The starting design is a nanobody directed at a bacterial SnoaL-like domain-containing protein. Nothing here comes from experiment: the structures and the effects on binding are all computational predictions.

Target: MADTDLESTLPAAVRALLDATNAGDLDGFLGAFTTSGVVDDWGREFRGEDIRRWSDAEFLGKNVTLEVTAVHRDGDVTIVLATVGGDGFNGPSTFGFAVEEGRISSMTIRA

Starting nanobody: QVQLQESGGGLVQPGGSLRLSCAASGRIFSNYIASWFRQAPGKEREFVAVAFSDIDIKFYADSVQGRFTVSRDDAKNTVYLQMNSLKPEDTAVYYCAITVVDPSGRLEQYWGQGTQVTVSS

Residues are numbered sequentially along each chain, not by an antibody scheme. The nanobody lies across the target's β-strands. Its CDR1 touches target Asp74 and Ile79, and its CDR2 covers target Ala70, His72 and Leu81. In CDR3, Arg106 forms salt bridges with target Asp40 and Glu45, while Leu107 rests against target Ile79, Thr94, Phe95, Gly96 and Thr108 and makes backbone hydrogen bonds to Thr108 and Arg110. Framework residues meet target Pro92 and Ala111. Each trial modifies the reference, the best design so far, and replacements always refer to nanobody residues.

Once Ile33→Val + Phe59→Tyr + Thr99→Ile + Gly105→Arg are made, the nanobody is predicted to grip the target more tightly than the starting design does. Gly105 in CDR3 only grazed the target; arginine lies against target Val77, forms a salt bridge with Glu100 and hydrogen-bonds to Ser105. Ile99 gains contact with target Thr94, Tyr59 trades target Leu81 for Thr69 and Ala70, and Val33 keeps target Ile79. The new charge pairing is a plausible contributor, but no replacement can be credited separately. All four enter the reference.

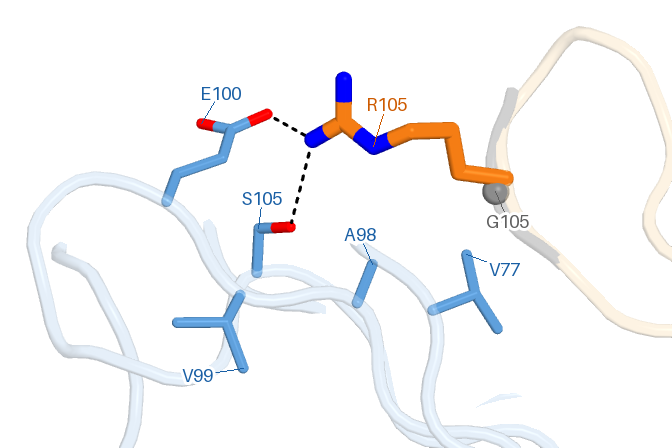
Gly105→Arg near target Val77, Glu100 and Ser105, with the old side chain gray, the new one orange and target residues blue. Throughout, dashed lines are the polar contacts of just the one model drawn; some don't hold up in repeat predictions, and the text doesn't count them.

When Val50→Pro is introduced into CDR2, predicted binding is weakened. Proline sits against target Leu81, which valine only brushed, but nanobody Leu107 loses contact with target Thr94. Proline restricts the backbone and lacks an amide hydrogen, so it may distort the nanobody's strand. The reference stands.

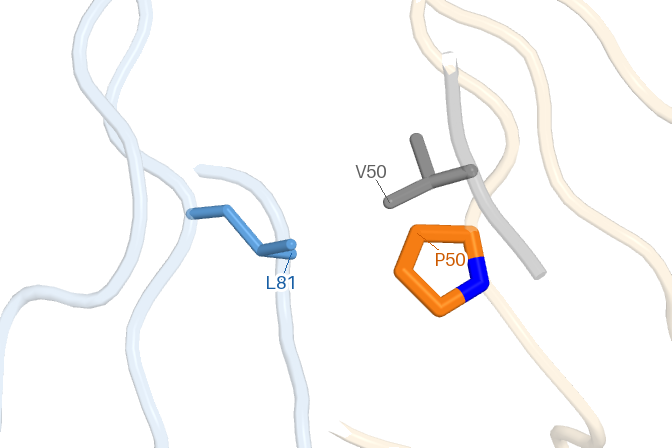
Val50→Pro beside target Leu81.

The nanobody carrying Ile55→Val + Ile99→Tyr + Arg106→His + Leu107→Val is predicted to bind far less well than the reference, and no reliable complex emerges. Mostly uncharged histidine would be a poor substitute for arginine beside target Asp40 and Glu45, and valine has less reach than leucine. This trial cannot separate the causes, and the set is discarded.

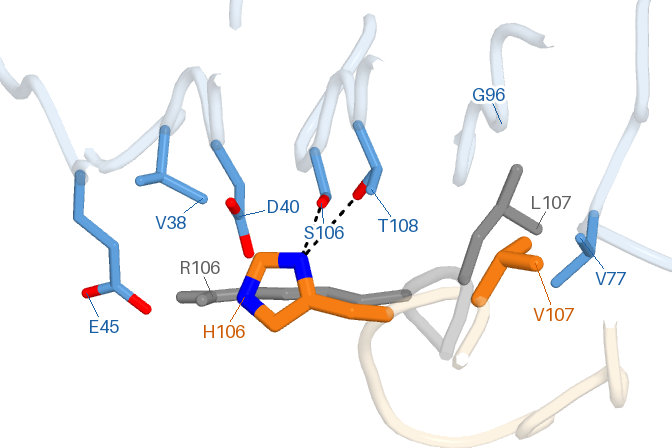
Leu107→Val and Arg106→His with target Asp40, Glu45, Gly96 and Thr108.

The next trial makes Val33→Leu + Asp54→Ser + Arg105→Leu + Gln109→Val. What follows is a large impairment of predicted binding, and the nanobody shifts on the target. Leu33 adds contact with target His72, and Ser54 keeps the hydrogen bond to it. However, Leu105 cannot form the salt bridge to target Glu100, and Val109 loses glutamine's hydrogen bond to the backbone of target Ala111. These polar losses may share the blame. None of the replacements is kept.

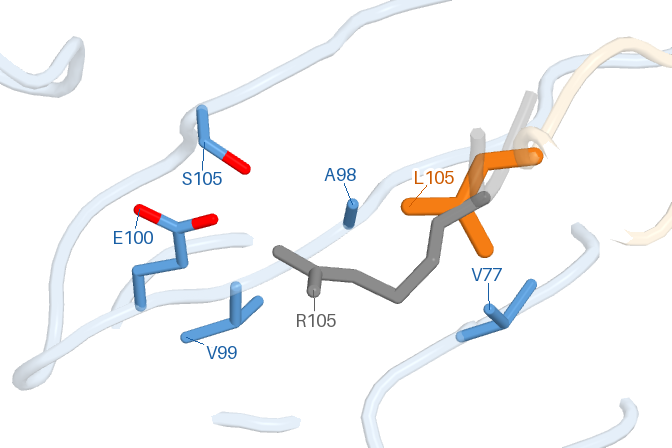
Arg105→Leu near target Val77, Ala98 and Glu100.

Consider Tyr59→Phe in CDR2. Predicted affinity is neither raised nor lowered. The ring still touches target Thr69 but loses Ala70 and, without its hydroxyl, the hydrogen bond to the Thr69 backbone. That bond apparently adds little here. The reference keeps tyrosine.

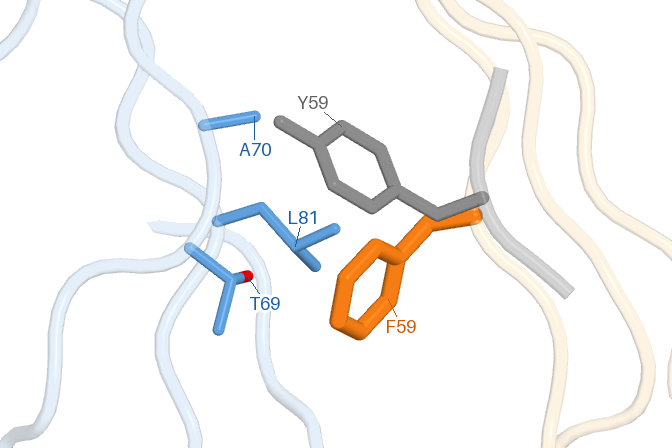
Tyr59→Phe with target Thr69, Ala70 and Leu81.

With Leu107→Val alone, the nanobody is expected to hold the target far more loosely. Valine retains target Gly96 and Thr108 but loses Ile79, Thr94, Phe95 and the backbone hydrogen bonds. The neighboring nanobody Arg105 and Arg106 also lose packing, suggesting that leucine seats this whole stretch of CDR3. This replacement could by itself account for the third trial's decline, and leucine stays.

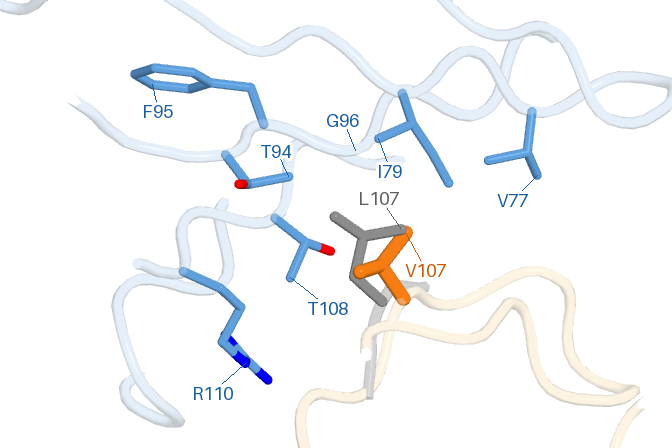
Leu107→Val among target Ile79, Thr94, Phe95, Gly96 and Thr108.

Introducing Asn31→Ser into CDR1 leaves modelled binding essentially unchanged. The shorter serine gives up the hydrogen bond to target Asp74 and only skims that residue, while nanobody Ile55 settles against target His72. The bond seems dispensable, though the reference retains asparagine.

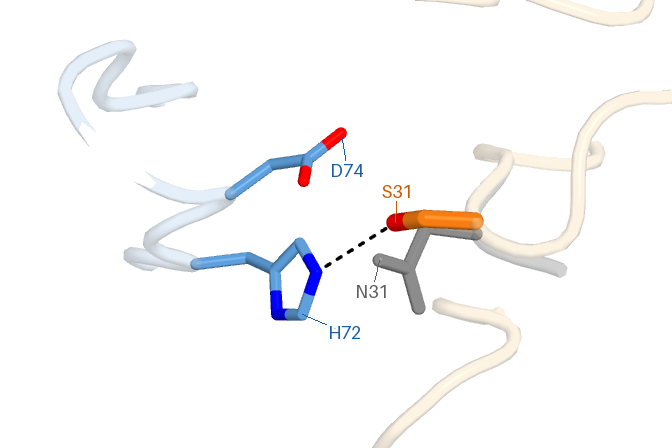
Asn31→Ser near target His72 and Asp74.

A variant carrying Asn31→Glu + Val50→Leu + Phe52→Asn + Ile99→Arg falls far below the reference in predicted binding and has no dependable placement. In the reference arrangement, Glu31 would face the like charge of target Asp74, Asn52 would remove the ring covering target Ala70 and His72, and Arg99 would bring a long, charged side chain to target Thr94. Any of these could contribute, and all four replacements are dropped.

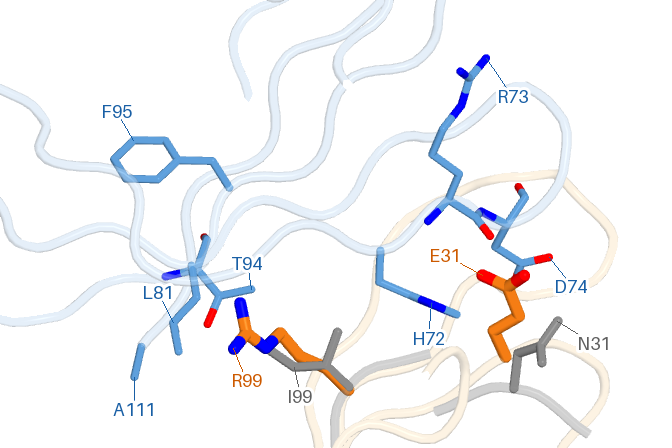
Ile99→Arg and Asn31→Glu laid onto the reference pose, with target His72, Asp74, Leu81 and Thr94.

The nanobody is next changed by Ile55→Ala + Tyr59→Phe + Ile99→Met + Leu107→Val. Computed binding is severely impaired, again without a trustworthy complex. On its own Phe59 was neutral, whereas Val107 lost much of leucine's hold on the target, so valine is the likeliest cause. The effects of Ala55 and Met99 remain unresolved, and the reference is unchanged.

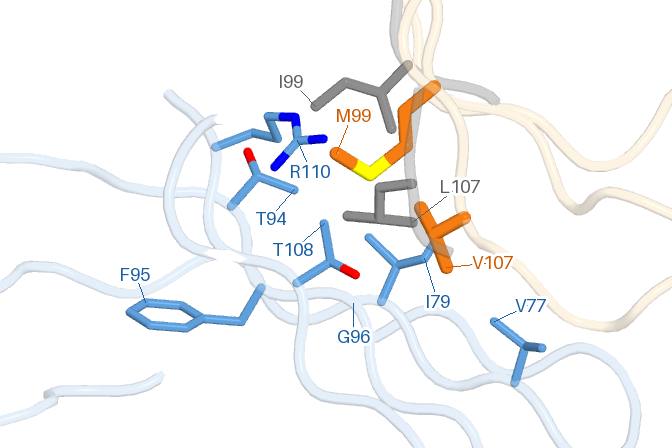
Leu107→Val and Ile99→Met with target Ile79, Thr94, Gly96 and Thr108.

Now take Leu107→Glu. Predicted affinity drops sharply, and the nanobody cannot be placed with confidence. Leucine occupied a largely nonpolar patch around target Ile79, Phe95 and Gly96, where a carboxylate would probably shed water with little compensation. Glutamate is not adopted.

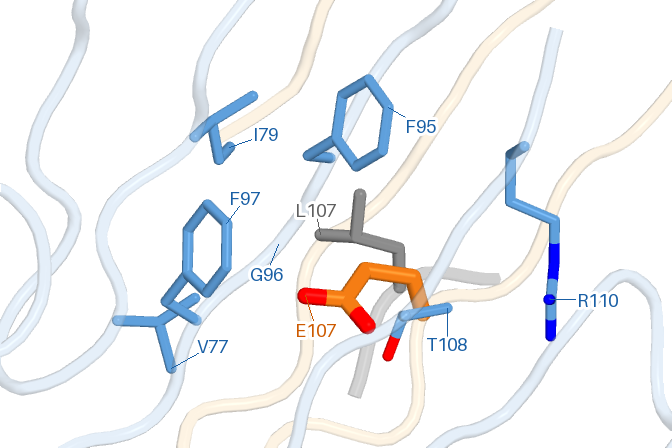
Leu107→Glu laid onto the reference pose, with target Ile79, Phe95, Gly96 and Thr108.

Once Ile55→Val is made, the predicted grip is about as tight as that of the reference. In CDR2, isoleucine only grazed target Val71 and His72, and valine still grazes His72, so little is at stake. Valine here is thus an unlikely cause of the third trial's decline. The reference keeps isoleucine.

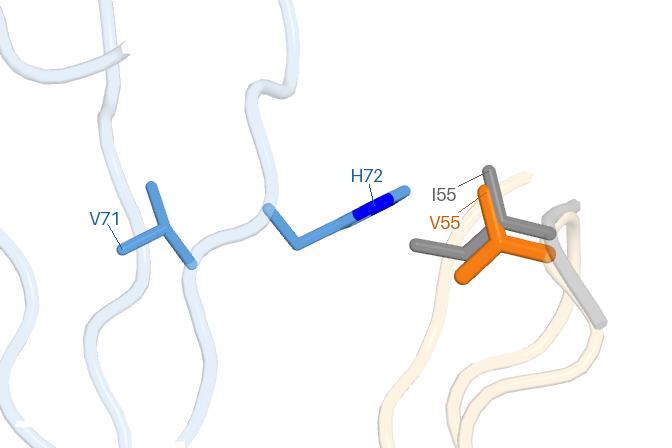
Ile55→Val beside target Val71 and His72.

When Val33→Lys + Asp54→Tyr + Ile99→Leu + Leu107→Phe are introduced, predicted binding is greatly weakened and no convincing complex is found. Lysine would put a charge beside nonpolar target Ile79, tyrosine could disrupt the hydrogen bond to target His72, and phenylalanine would need more room than leucine. Their separate effects are unclear from this trial, and none is carried forward.

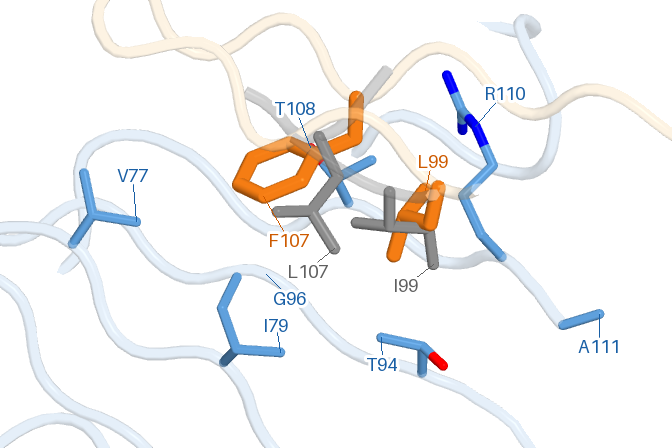
Leu107→Phe and Ile99→Leu with target Ile79, Thr94, Gly96 and Thr108.

The design bearing Ile28→Leu + Asn31→Ser + Val33→Ile + Asp56→Ser matches the reference in computed binding. Nanobody positions 28 and 56 make no lasting target contact before or after. Ile33 touches target Ile79 as valine did, and Ser31 again forgoes the bond to target Asp74. Nanobody Arg105 loses some packing against target Glu100 without evident cost. The reference stands.

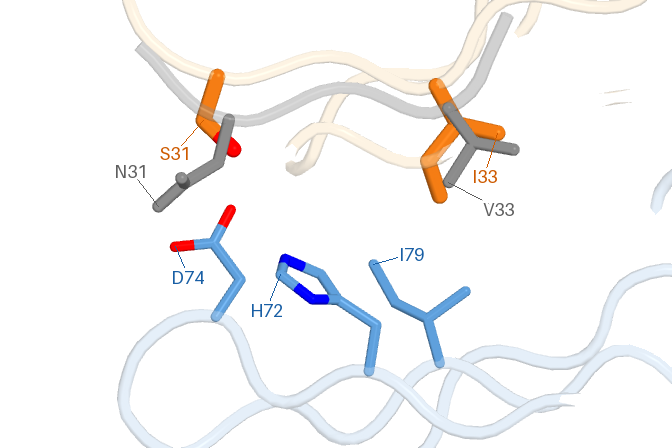
Asn31→Ser and Val33→Ile with target His72, Asp74 and Ile79.

The next replacement is Leu107→Phe by itself, and a large loss of predicted binding follows. Like valine, phenylalanine keeps target Gly96 and Thr108 but loses Ile79, Thr94, Phe95 and the backbone hydrogen bonds. Since a smaller and a larger hydrophobic residue both fare poorly, the site appears to select for shape as well as nonpolar character. Leucine remains.

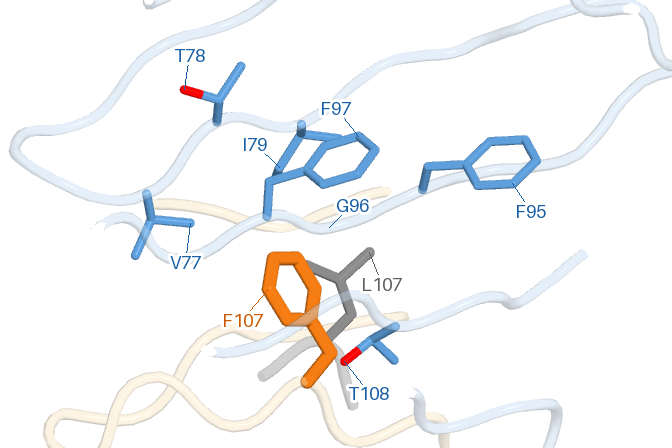
Leu107→Phe among target Ile79, Phe95, Gly96 and Thr108.

Consider Val50→Glu. Predicted affinity stays about level with the reference. Glutamate reaches target Leu81, perhaps with its nonpolar stem while the charge stays in water. This tolerance supports the idea that proline's difficulty here lay in the backbone. Valine is retained.

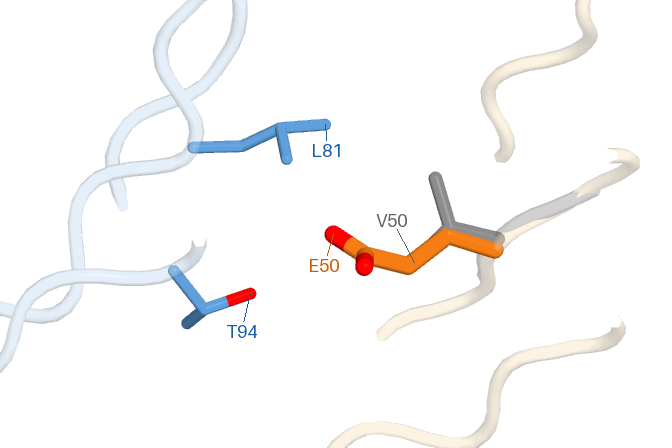
Val50→Glu near target Leu81 and Thr94.

With Tyr59→Arg, the nanobody is predicted to grip the target more tightly than the reference does. Arginine keeps the hydrogen bond to the backbone of target Thr69 but gives up the ring's packing on Thr69 and Ala70. Meanwhile, nanobody Phe52 gains target Ile79, and nanobody Ile55 closes on target His72. A flexible side chain may let CDR2 settle better than either ring did, although the contacts do not fully explain the gain. This design becomes the reference.

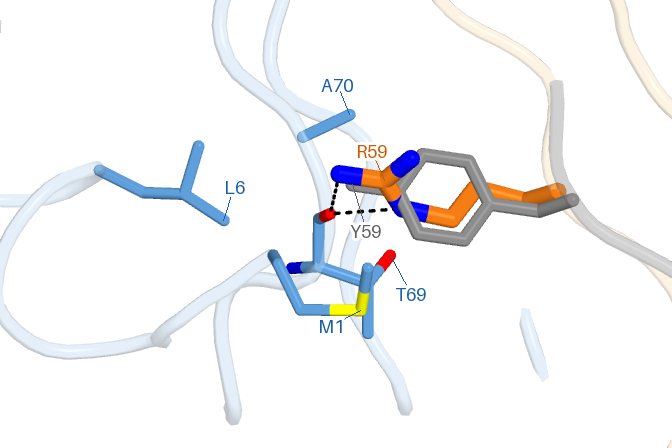
Tyr59→Arg with target Thr69 and Ala70.

The best design overall therefore differs from the start by Ile33→Val + Phe59→Arg + Thr99→Ile + Gly105→Arg. It is predicted to bind far better than the starting nanobody, with a confidently modelled interface.

Final nanobody: QVQLQESGGGLVQPGGSLRLSCAASGRIFSNYVASWFRQAPGKEREFVAVAFSDIDIKRYADSVQGRFTVSRDDAKNTVYLQMNSLKPEDTAVYYCAIIVVDPSRRLEQYWGQGTQVTVSS

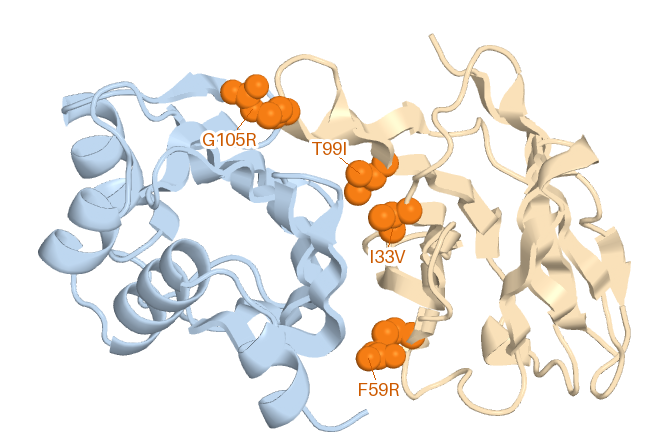
The final complex, with the target pale blue, the nanobody pale orange and side chains that differ from the start as orange spheres.

Against this target, the predictions most clearly favor leucine at nanobody position 107, fitted against target Ile79 and Thr94 to Gly96 with its backbone bonded to Thr108 and Arg110. Beside it, the best design has Arg105 paired with target Asp76 and Glu100, Arg106 with target Asp40 and Glu45, Ile99 on target Thr94, and Gln109 bonded to target Ala111, though none of these was tested alone. In CDR2, the predictions favor arginine over an aromatic residue at 59, while Phe52, also never varied alone, covers target Ala70, His72, Ile79 and Leu81. Nanobody positions 31 and 55 tolerate modest shortening, and 33 accepts valine or isoleucine. The predictions argue against proline at 50 and valine, phenylalanine or glutamate at 107, and suggest caution in removing the CDR3 arginines that face the target's acidic residues.